# Side-chain requirements of a minibinder against Kbp

The target was the bacterial potassium binding protein Kbp.

Target sequence: MSNKADFSGVSSSVDTTAQVVSQSSPNPAPAAARTHTVAKGDTLSAIAKQYLGKANDWPKIFEANRDVLKDPDKIQVGQVLKIPAANN

Starting minibinder sequence: SMVMAALAAMDPEQYNMSMRIVDEFKGDPNMDEKARAKFRRIMGPDYEEFAPVIEYIIEMKKNQ

Predicted complex (target, then binder):
Amino acid sequence: MSNKADFSGVSSSVDTTAQVVSQSSPNPAPAAARTHTVAKGDTLSAIAKQYLGKANDWPKIFEANRDVLKDPDKIQVGQVLKIPAANN
Amino acid sequence: SMVMAALAAMDPEQYNMSMRIVDEFKGDPNMDEKARAKFRRIMGPDYEEFAPVIEYIIEMKKNQ
């Protein structure tokens, strides 16, 4: 599943891969308080895998967002979820 | 067996939450399908890794 690099699926080294813009002054990612905006196709386990490194940690995201989530399967596109810190 | 291996791989937190989820459907004649669908919405592709444990929990709750 190599869909992260290209949507064409082969070594296209022309204009599409030139999207890597300068990193001379990109906003460095502050890790203090993170949120994630739910995108189409997201699941809590996929979000946990992305931010916490373990899909099994999805209950931690659910518990951190009990104020807006009643059920772990009822996340909606555009919803903003708090991501708890990975360490403790 | 496959169930014991999947149980060993599951975090206690995930196991306890899974028990609570299946309990929501206890007494429902379509408990199996509803519980599976809910877990698929939570886990997406990761569901296959834990499906034997989820099936075990469903069967256990059906027989209580």
């Amino acid at each position: 599943m190599s869909n992260k690099a290209d949507f064409s699926g082969v070594s296209s080294s022309v204009d599409t891969t030139a999207q890597v813009v300068s990193q001379s002054s990109p906003n460095p990612a502050p890790a203090a308080a993170r949120t994630h905006t739910v995108a189409k196709g997201d699941t809590l386990s996929a979000i946990a895998k992305q931010y916490l490194g373990k899909a099994n940690d999805w209950p931690k995201i659910f518990e951190a967002n009990r104020d807006v989530l009643k059920d772990p399967d009822k996340i909606q596109v555009g919803q903003v979820l708090k991501i708890p810190a990975a360490n403790n | 067996s496959m169930v014991m291996a999947a149980l060993a791989a599951m975090d206690p937190e995930q196991y306890n939450m899974s028990m609570r989820i299946v309990d929501e459907f206890k007494g429902d004649p379509n408990m199996d399908e509803k519980a599976r669908a809910k877990f698929r919405r939570i886990m997406g592709p990761d569901y296959e890794e834990f499906a034997p444990v989820i099936e075990y929990i469903i069967e256990m709750k059906k027989n209580q």

All structures and binding effects were predicted rather than measured, and experiments might show otherwise.

## The third helix and its surroundings

Where the binder's isoleucine 42 was changed to proline and phenylalanine 50 to tyrosine, predicted affinity fell far below that of the starting design, the initial baseline. Ile42, in the third helix, had rested against Kbp's Trp58, Pro72 and Asp73 and formed a backbone-to-backbone hydrogen bond with its Ser45. Phe50, in the fourth helix, had met target Asn56. The variant could not be placed reliably on Kbp. Proline lacks an amide hydrogen and may have distorted the helix, although its effect was not separated from the tyrosine's.

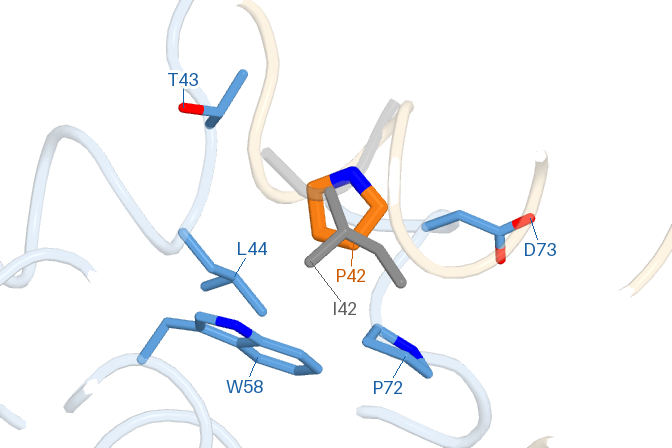
Isoleucine 42 to proline, with the old side chain in gray, the new one in orange, and target Thr43, Leu44, Trp58, Pro72 and Asp73 in blue. Each close-up shows one of several predicted models, with close polar atoms joined by dashes; the text follows the consensus of the predictions, so the two can differ.

With isoleucine 42 mutated to tryptophan and aspartate 46 to leucine, the baseline remained by far the better predicted binder. Asp46, in the fourth helix, had hydrogen-bonded to target Ser45, which a leucine side chain cannot do, while tryptophan may have been too bulky for the space isoleucine filled. No dependable complex emerged, and either mutation could have been responsible.

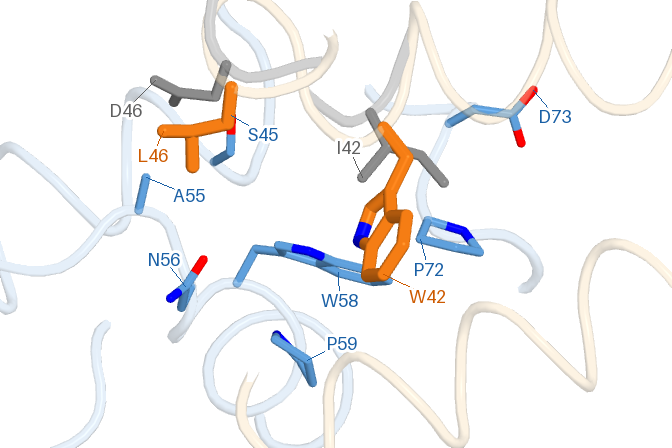
Isoleucine 42 to tryptophan and aspartate 46 to leucine, overlaid on the baseline pose with target Ser45, Ala55, Asn56, Trp58, Pro59, Pro72 and Asp73.

In the glutamate 13 to aspartate variant, modelled recognition of Kbp was about equal to the baseline's. This second-helix residue grazed target Lys60 before the mutation and target Pro59 afterwards. Shortening so loosely engaged a side chain, with its charge intact, apparently mattered little, and the mutation was not kept.

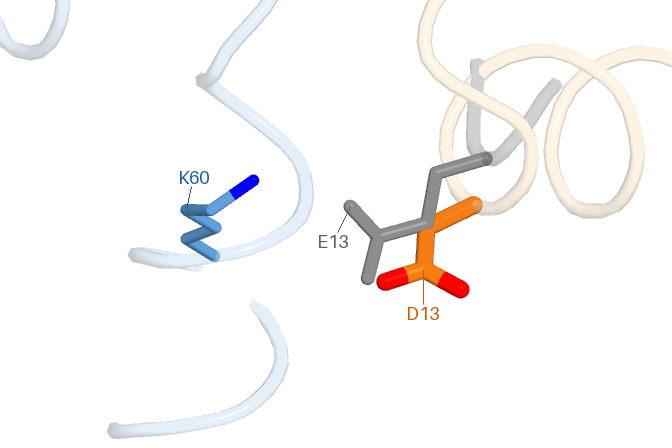
Glutamate 13 to aspartate, beside target Lys60.

Taken alone, arginine 41 to tyrosine was predicted to make binding less tight than the baseline's. From the third helix, Arg41 had lain against target Asp73 and formed a salt bridge with it. The variant had no well-defined binding position, plausibly because a neutral ring could not replace that charge pairing.

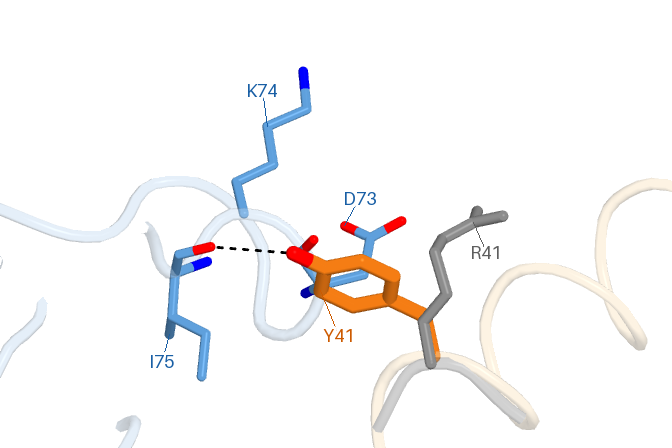
Arginine 41 to tyrosine, with target Asp73, Lys74 and Ile75.

The glutamine 64 to serine variant's computed affinity was roughly maintained. Neither residue, at the binder's C-terminus, made lasting contact with Kbp, so exchanging one polar group for another presumably left the interface undisturbed. The baseline was unchanged.

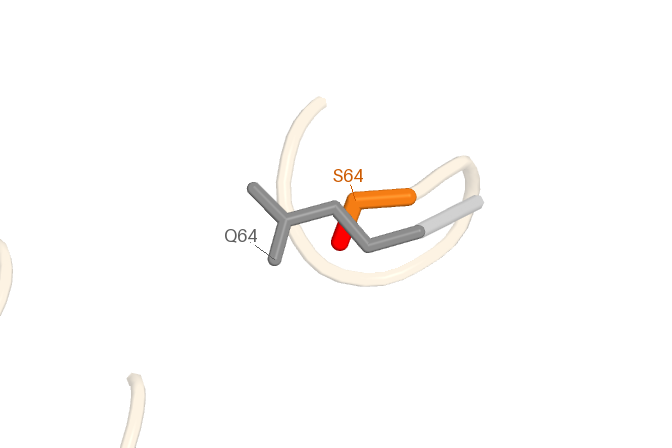
Glutamine 64 to serine, with no target residue near enough to be drawn.

Where glutamine 14 was changed to histidine and isoleucine 42 to glutamine, predicted affinity dropped steeply. Gln14, in the second helix, had leaned on Kbp's Asn56 and Trp58, so both mutations altered neighbours of the same tryptophan. The variant's placement was uncertain. A polar amide at position 42 would be expected to suit the target's Trp58 and Pro72 poorly, but the histidine may also have contributed.

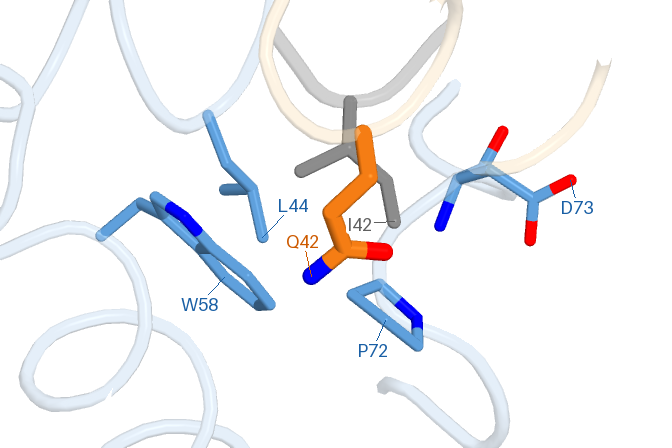
Isoleucine 42 to glutamine, superimposed on the baseline pose with target Leu44, Trp58, Pro72 and Asp73.

## The periphery of the interface

With alanine 9 mutated to glycine, the baseline was approximately matched as a predicted binder. Both residues, in the first helix, only brushed target Asn56, suggesting that the methyl group added little. Alanine was retained.

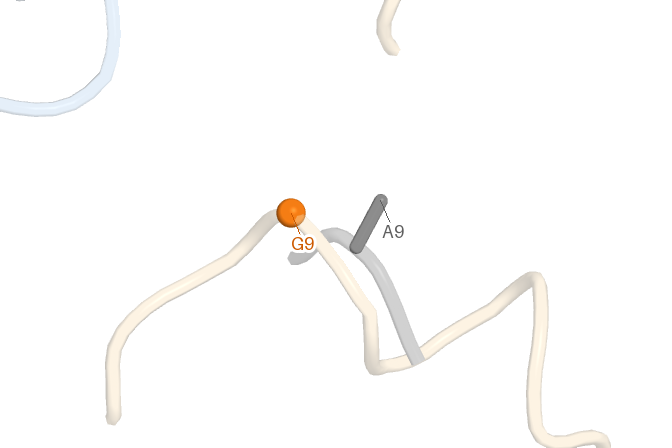
Alanine 9 to glycine, with no target residue within drawing range.

In the valine 53 to glycine variant, modelled recognition of Kbp improved over the baseline. This fourth-helix position had no persistent target contact in either form. Elsewhere, the binder's Asp11 gained a salt bridge to target Lys54 and packing against target Asn56, while the binder's Glu13 settled against target Pro59. Removing the valine may have let the helices sit differently, but local contacts did not explain the gain. This variant became the baseline.

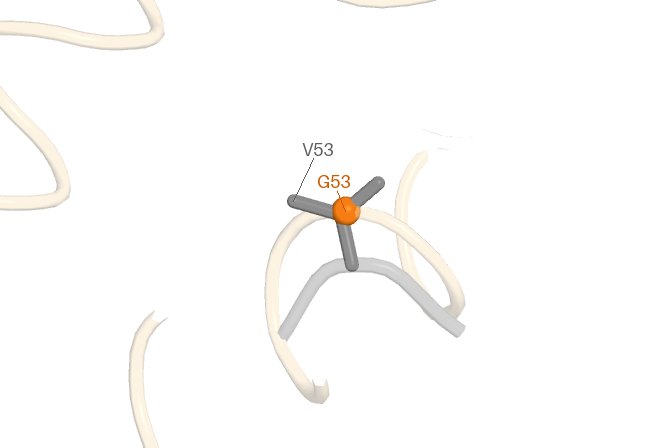
Valine 53 to glycine, with no target residue close enough to show.

Taken together, aspartate 11 to glycine and glutamate 24 to isoleucine were predicted to tighten binding relative to the new baseline. Asp11, in a binder loop, had reached Kbp's Lys54 and Asn56 but also lay near its negatively charged Asp57; glycine merely skimmed that asparagine. Glu24, in the second helix, had been close to target Asp71, whereas isoleucine made no stable contact. The binder's Gln14 also exchanged a hydrogen bond to target Asn56 for packing against it. Relief of charge repulsion may have outweighed the lost salt bridge, though neither mutation was tested separately. Both were carried forward.

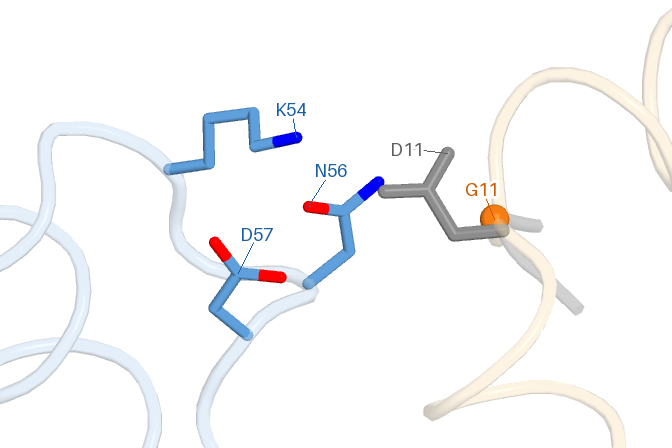
Aspartate 11 to glycine, with target Lys54, Asn56 and Asp57.

## The surface around Kbp's Ser45 and Asp73

The computed affinity of the variant combining isoleucine 21 to phenylalanine with glycine 44 to phenylalanine decreased greatly. Ile21, in the second helix, had lightly touched Kbp's Trp58 and Pro72, and Gly44, in the loop after the third helix, had just reached target Thr43. No convincing bound arrangement was found. These slight contacts may have left no room for aromatic rings, or the loop may have needed glycine's backbone freedom.

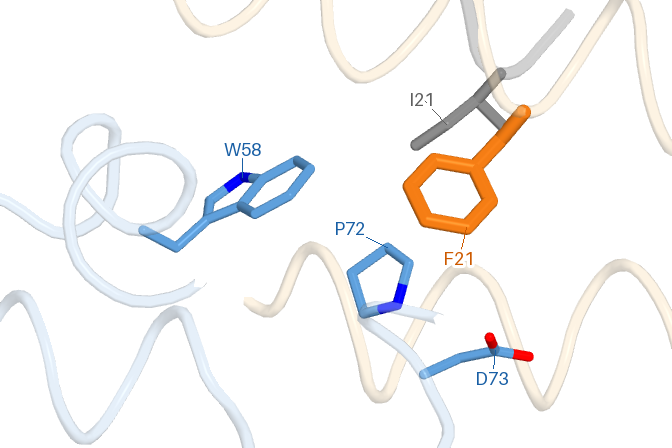
Isoleucine 21 to phenylalanine, placed on the baseline pose with target Trp58, Pro72 and Asp73.

Where lysine 38 and aspartate 46 were both changed to glutamine, predicted affinity fell sharply. Lys38, in the third helix, had formed salt bridges with Kbp's Asp71 and Asp73. In this baseline the binder's Asp46 paired with target Lys49, hydrogen-bonded to target Ser45 and lay against both that serine and target Ala55. Glutamine can hydrogen-bond but has no charge, so the lack of a reliable complex probably reflected lost electrostatic attraction at one or both sites.

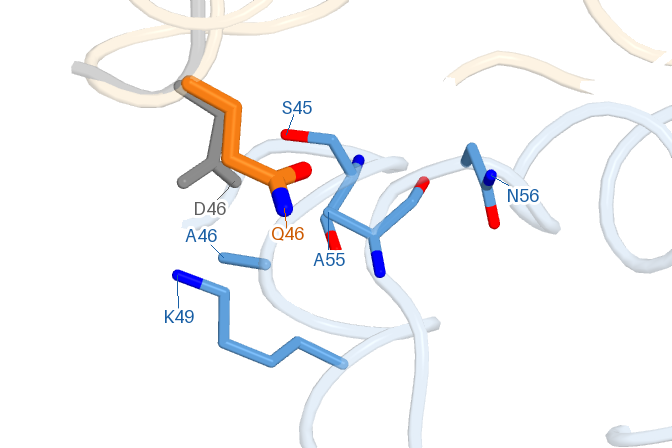
Aspartate 46 to glutamine, overlaid on the baseline pose with target Ser45, Ala46, Lys49, Ala55 and Asn56.

With arginine 41 mutated to asparagine, the baseline stayed the better predicted binder. Asparagine still rested on target Asp73, but the salt bridge was gone. As with tyrosine earlier, the result suggested that a neutral side chain was an inadequate partner for this acidic loop.

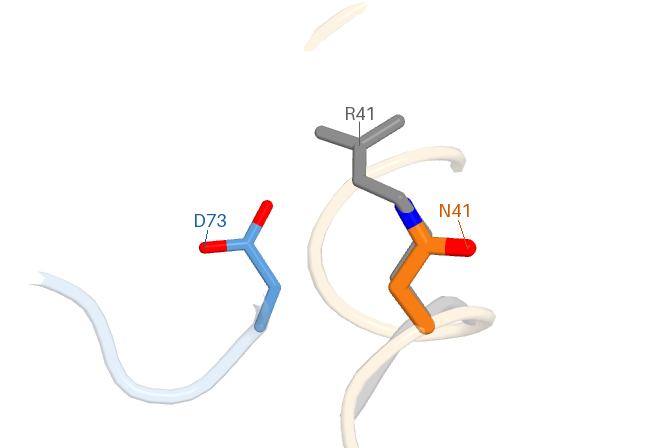
Arginine 41 to asparagine, next to target Asp73.

In the methionine 43 to serine variant, modelled recognition of Kbp was far poorer than in the baseline. Met43, at the end of the third helix, had made a backbone hydrogen bond to target Ser45 and packed against that residue and target Trp58. Serine only grazed Kbp's Thr43 and Ser45. The binder's Gln14 also lost its hydrogen bond to target Trp58, and the binder's Asp46 its packing on target Ser45. A new backbone hydrogen bond from binder Ile42 to target Thr43 evidently did not compensate. The long nonpolar side chain thus appeared to help seat its neighbours.

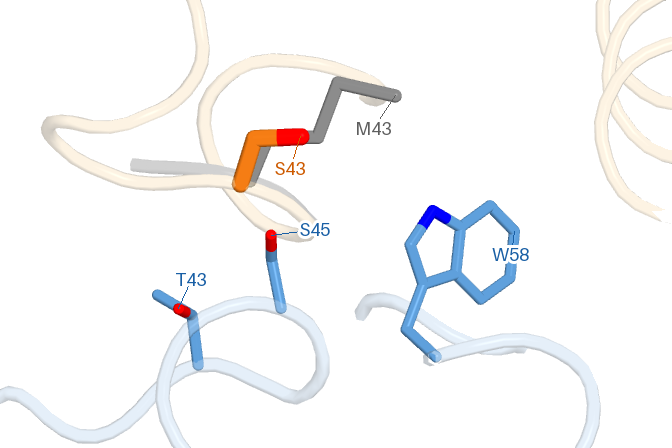
Methionine 43 to serine, with target Thr43, Ser45 and Trp58.

## The Trp58 helix of Kbp and the adjoining loop

On its own, methionine 17 to glutamate was predicted to leave binding much weaker than the baseline's. Met17 had stretched from the second helix across Kbp's Trp58, Pro59, Phe62 and Glu63. The variant could not be positioned with confidence, probably because a carboxylate is costly to bury on a largely hydrophobic patch and would be repelled by the target's glutamate.

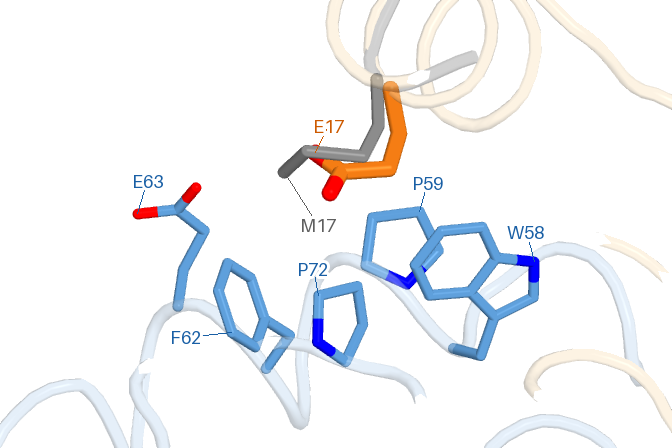
Methionine 17 to glutamate, superimposed on the baseline pose with target Trp58, Pro59, Phe62, Glu63 and Pro72.

The computed affinity of the variant pairing methionine 17 to valine with glycine 44 to serine also decreased greatly, and its binding position was unresolved. Valine is hydrophobic but short and branched, and may have failed to span the patch that methionine covered. Serine could equally have disturbed the binder loop near target Thr43, so a need for length at position 17 remained tentative.

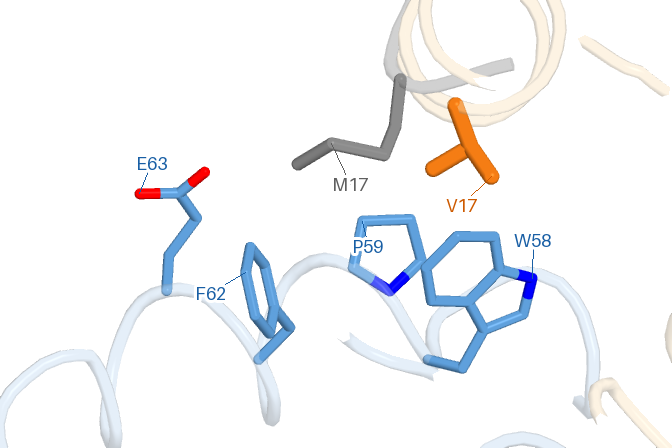
Methionine 17 to valine, placed on the baseline pose with target Trp58, Pro59, Phe62 and Glu63.

Where arginine 20 was changed to lysine, predicted affinity was essentially preserved. Arg20, in the second helix, had formed a salt bridge with target Glu63, whereas lysine held no consistent contact. That bridge seemed dispensable, as solvent-exposed ion pairs often are. The baseline kept its arginine.

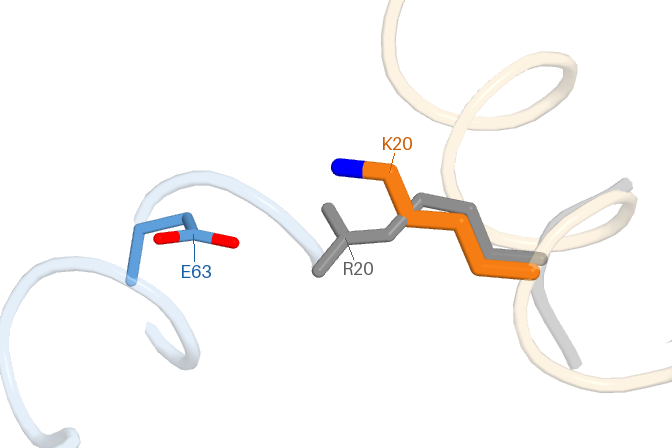
Arginine 20 to lysine, beside target Glu63.

With arginine 41 mutated to lysine, the baseline was the better predicted binder by a wide margin. Although the charge was conserved, no trustworthy complex was obtained. Arginine's flat guanidinium group may have offered target Asp73 a reach and hydrogen-bonding geometry that lysine's amine could not. The contacts did not explain why the loss was larger than with the neutral replacements.

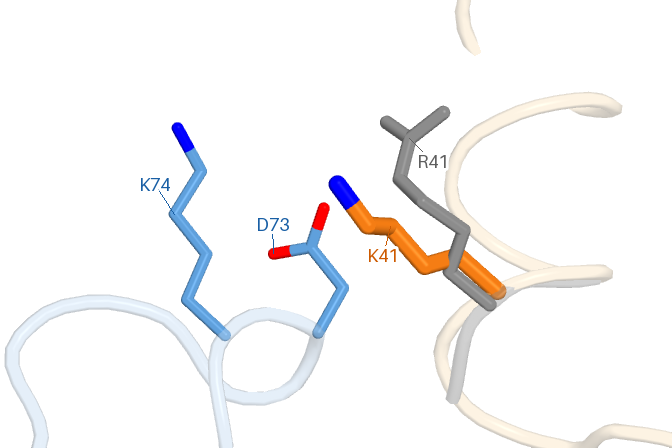
Arginine 41 to lysine, overlaid on the baseline pose with target Asp73 and Lys74.

In the variant carrying methionine 43 to phenylalanine and phenylalanine 50 to tyrosine, modelled recognition of Kbp was much poorer than in the baseline, with no clear bound arrangement. A rigid ring may not have fitted where flexible Met43 met Kbp's Ser45 and Trp58, and an added hydroxyl may have crowded the contact of binder Phe50 with Kbp's Ala55 and Asn56. Tyrosine at position 50 appeared only alongside other mutations, so its own effect was unknown.

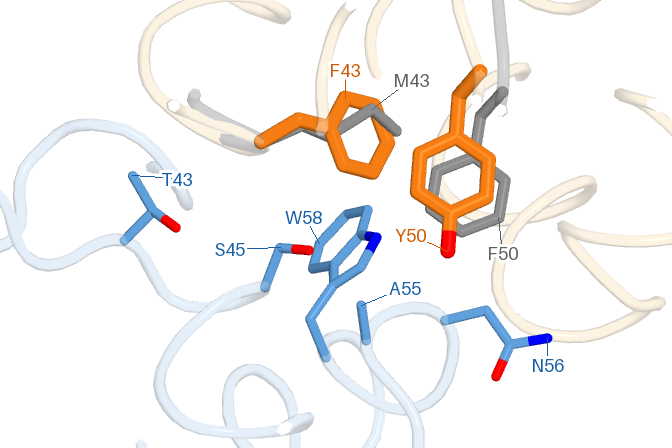
Methionine 43 to phenylalanine and phenylalanine 50 to tyrosine, with target Thr43, Ser45, Ala55, Asn56 and Trp58.

Taken alone, glutamine 14 to methionine was predicted to give tighter binding than the baseline. Methionine kept glutamine's packing against Kbp's Asn56 and Trp58 but gave up the hydrogen bond to the tryptophan, and the binder's Met43 no longer lay against that ring. A flexible, nonpolar thioether plausibly suited the indole better than an amide, which is harder to strip of water. The mutation was kept.

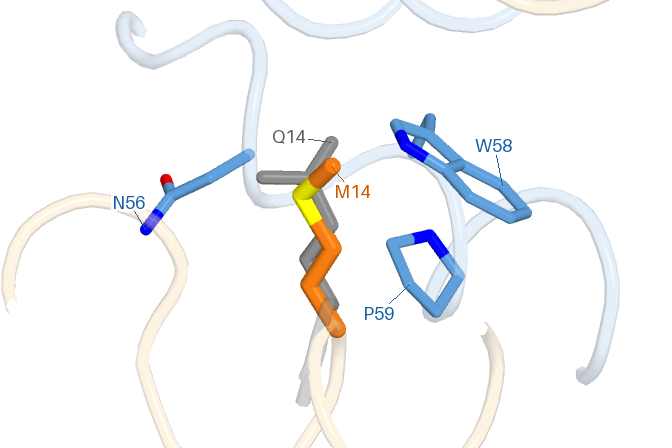
Glutamine 14 to methionine, with target Asn56, Trp58 and Pro59.

## The interface as a whole

The best design overall combined valine 53 to glycine, aspartate 11 to glycine, glutamate 24 to isoleucine and glutamine 14 to methionine. It was predicted to bind far better than the starting design, and its interface was modelled with confidence.

Final minibinder sequence: SMVMAALAAMGPEMYNMSMRIVDIFKGDPNMDEKARAKFRRIMGPDYEEFAPGIEYIIEMKKNQ

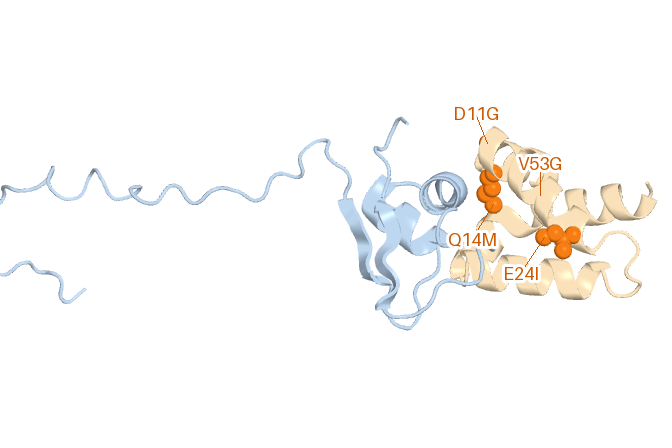
The final complex, with Kbp in pale blue, the binder in pale orange and the side chains that differ from the start as orange spheres.

The predictions favored nonpolar, non-aromatic side chains around Kbp's Trp58. Binder Met14 and Met17 covered that ring, the latter extending over target Pro59 and Phe62, while binder Ile42 met both the ring and target Pro72. Methionine was also preferred at binder position 43, and binder Phe50 rested on target Ala55 and Asn56. Backbone hydrogen bonds framed this packing, running from the binder's Ala9 and Met10 to target Asn56, from binder Ile42 to target Leu44 and Ser45, and from binder Met43 to that same serine.

Around this core, the models favored complementary charges on the binder: Lys38 facing target Asp71 and Asp73, and Asp46 facing target Lys49 and Ser45. Arginine at position 41 outperformed every replacement tried, although it was not among the final model's steady contacts. Binder positions 9, 13, 20 and 64 tolerated conservative changes, and glycine was preferred to valine at 53 for reasons that remained unclear.

The predictions argued against a negative charge at binder position 17, a small polar residue at 43, and even lysine at 41. Less firmly, because the evidence came from paired mutations, they also discouraged replacing the binder's Ile42 or Gly44, neutralizing positions 38 and 46, adding aromatic bulk at 21 or 43, and leaving acidic side chains near Kbp's Asp57 and Asp71.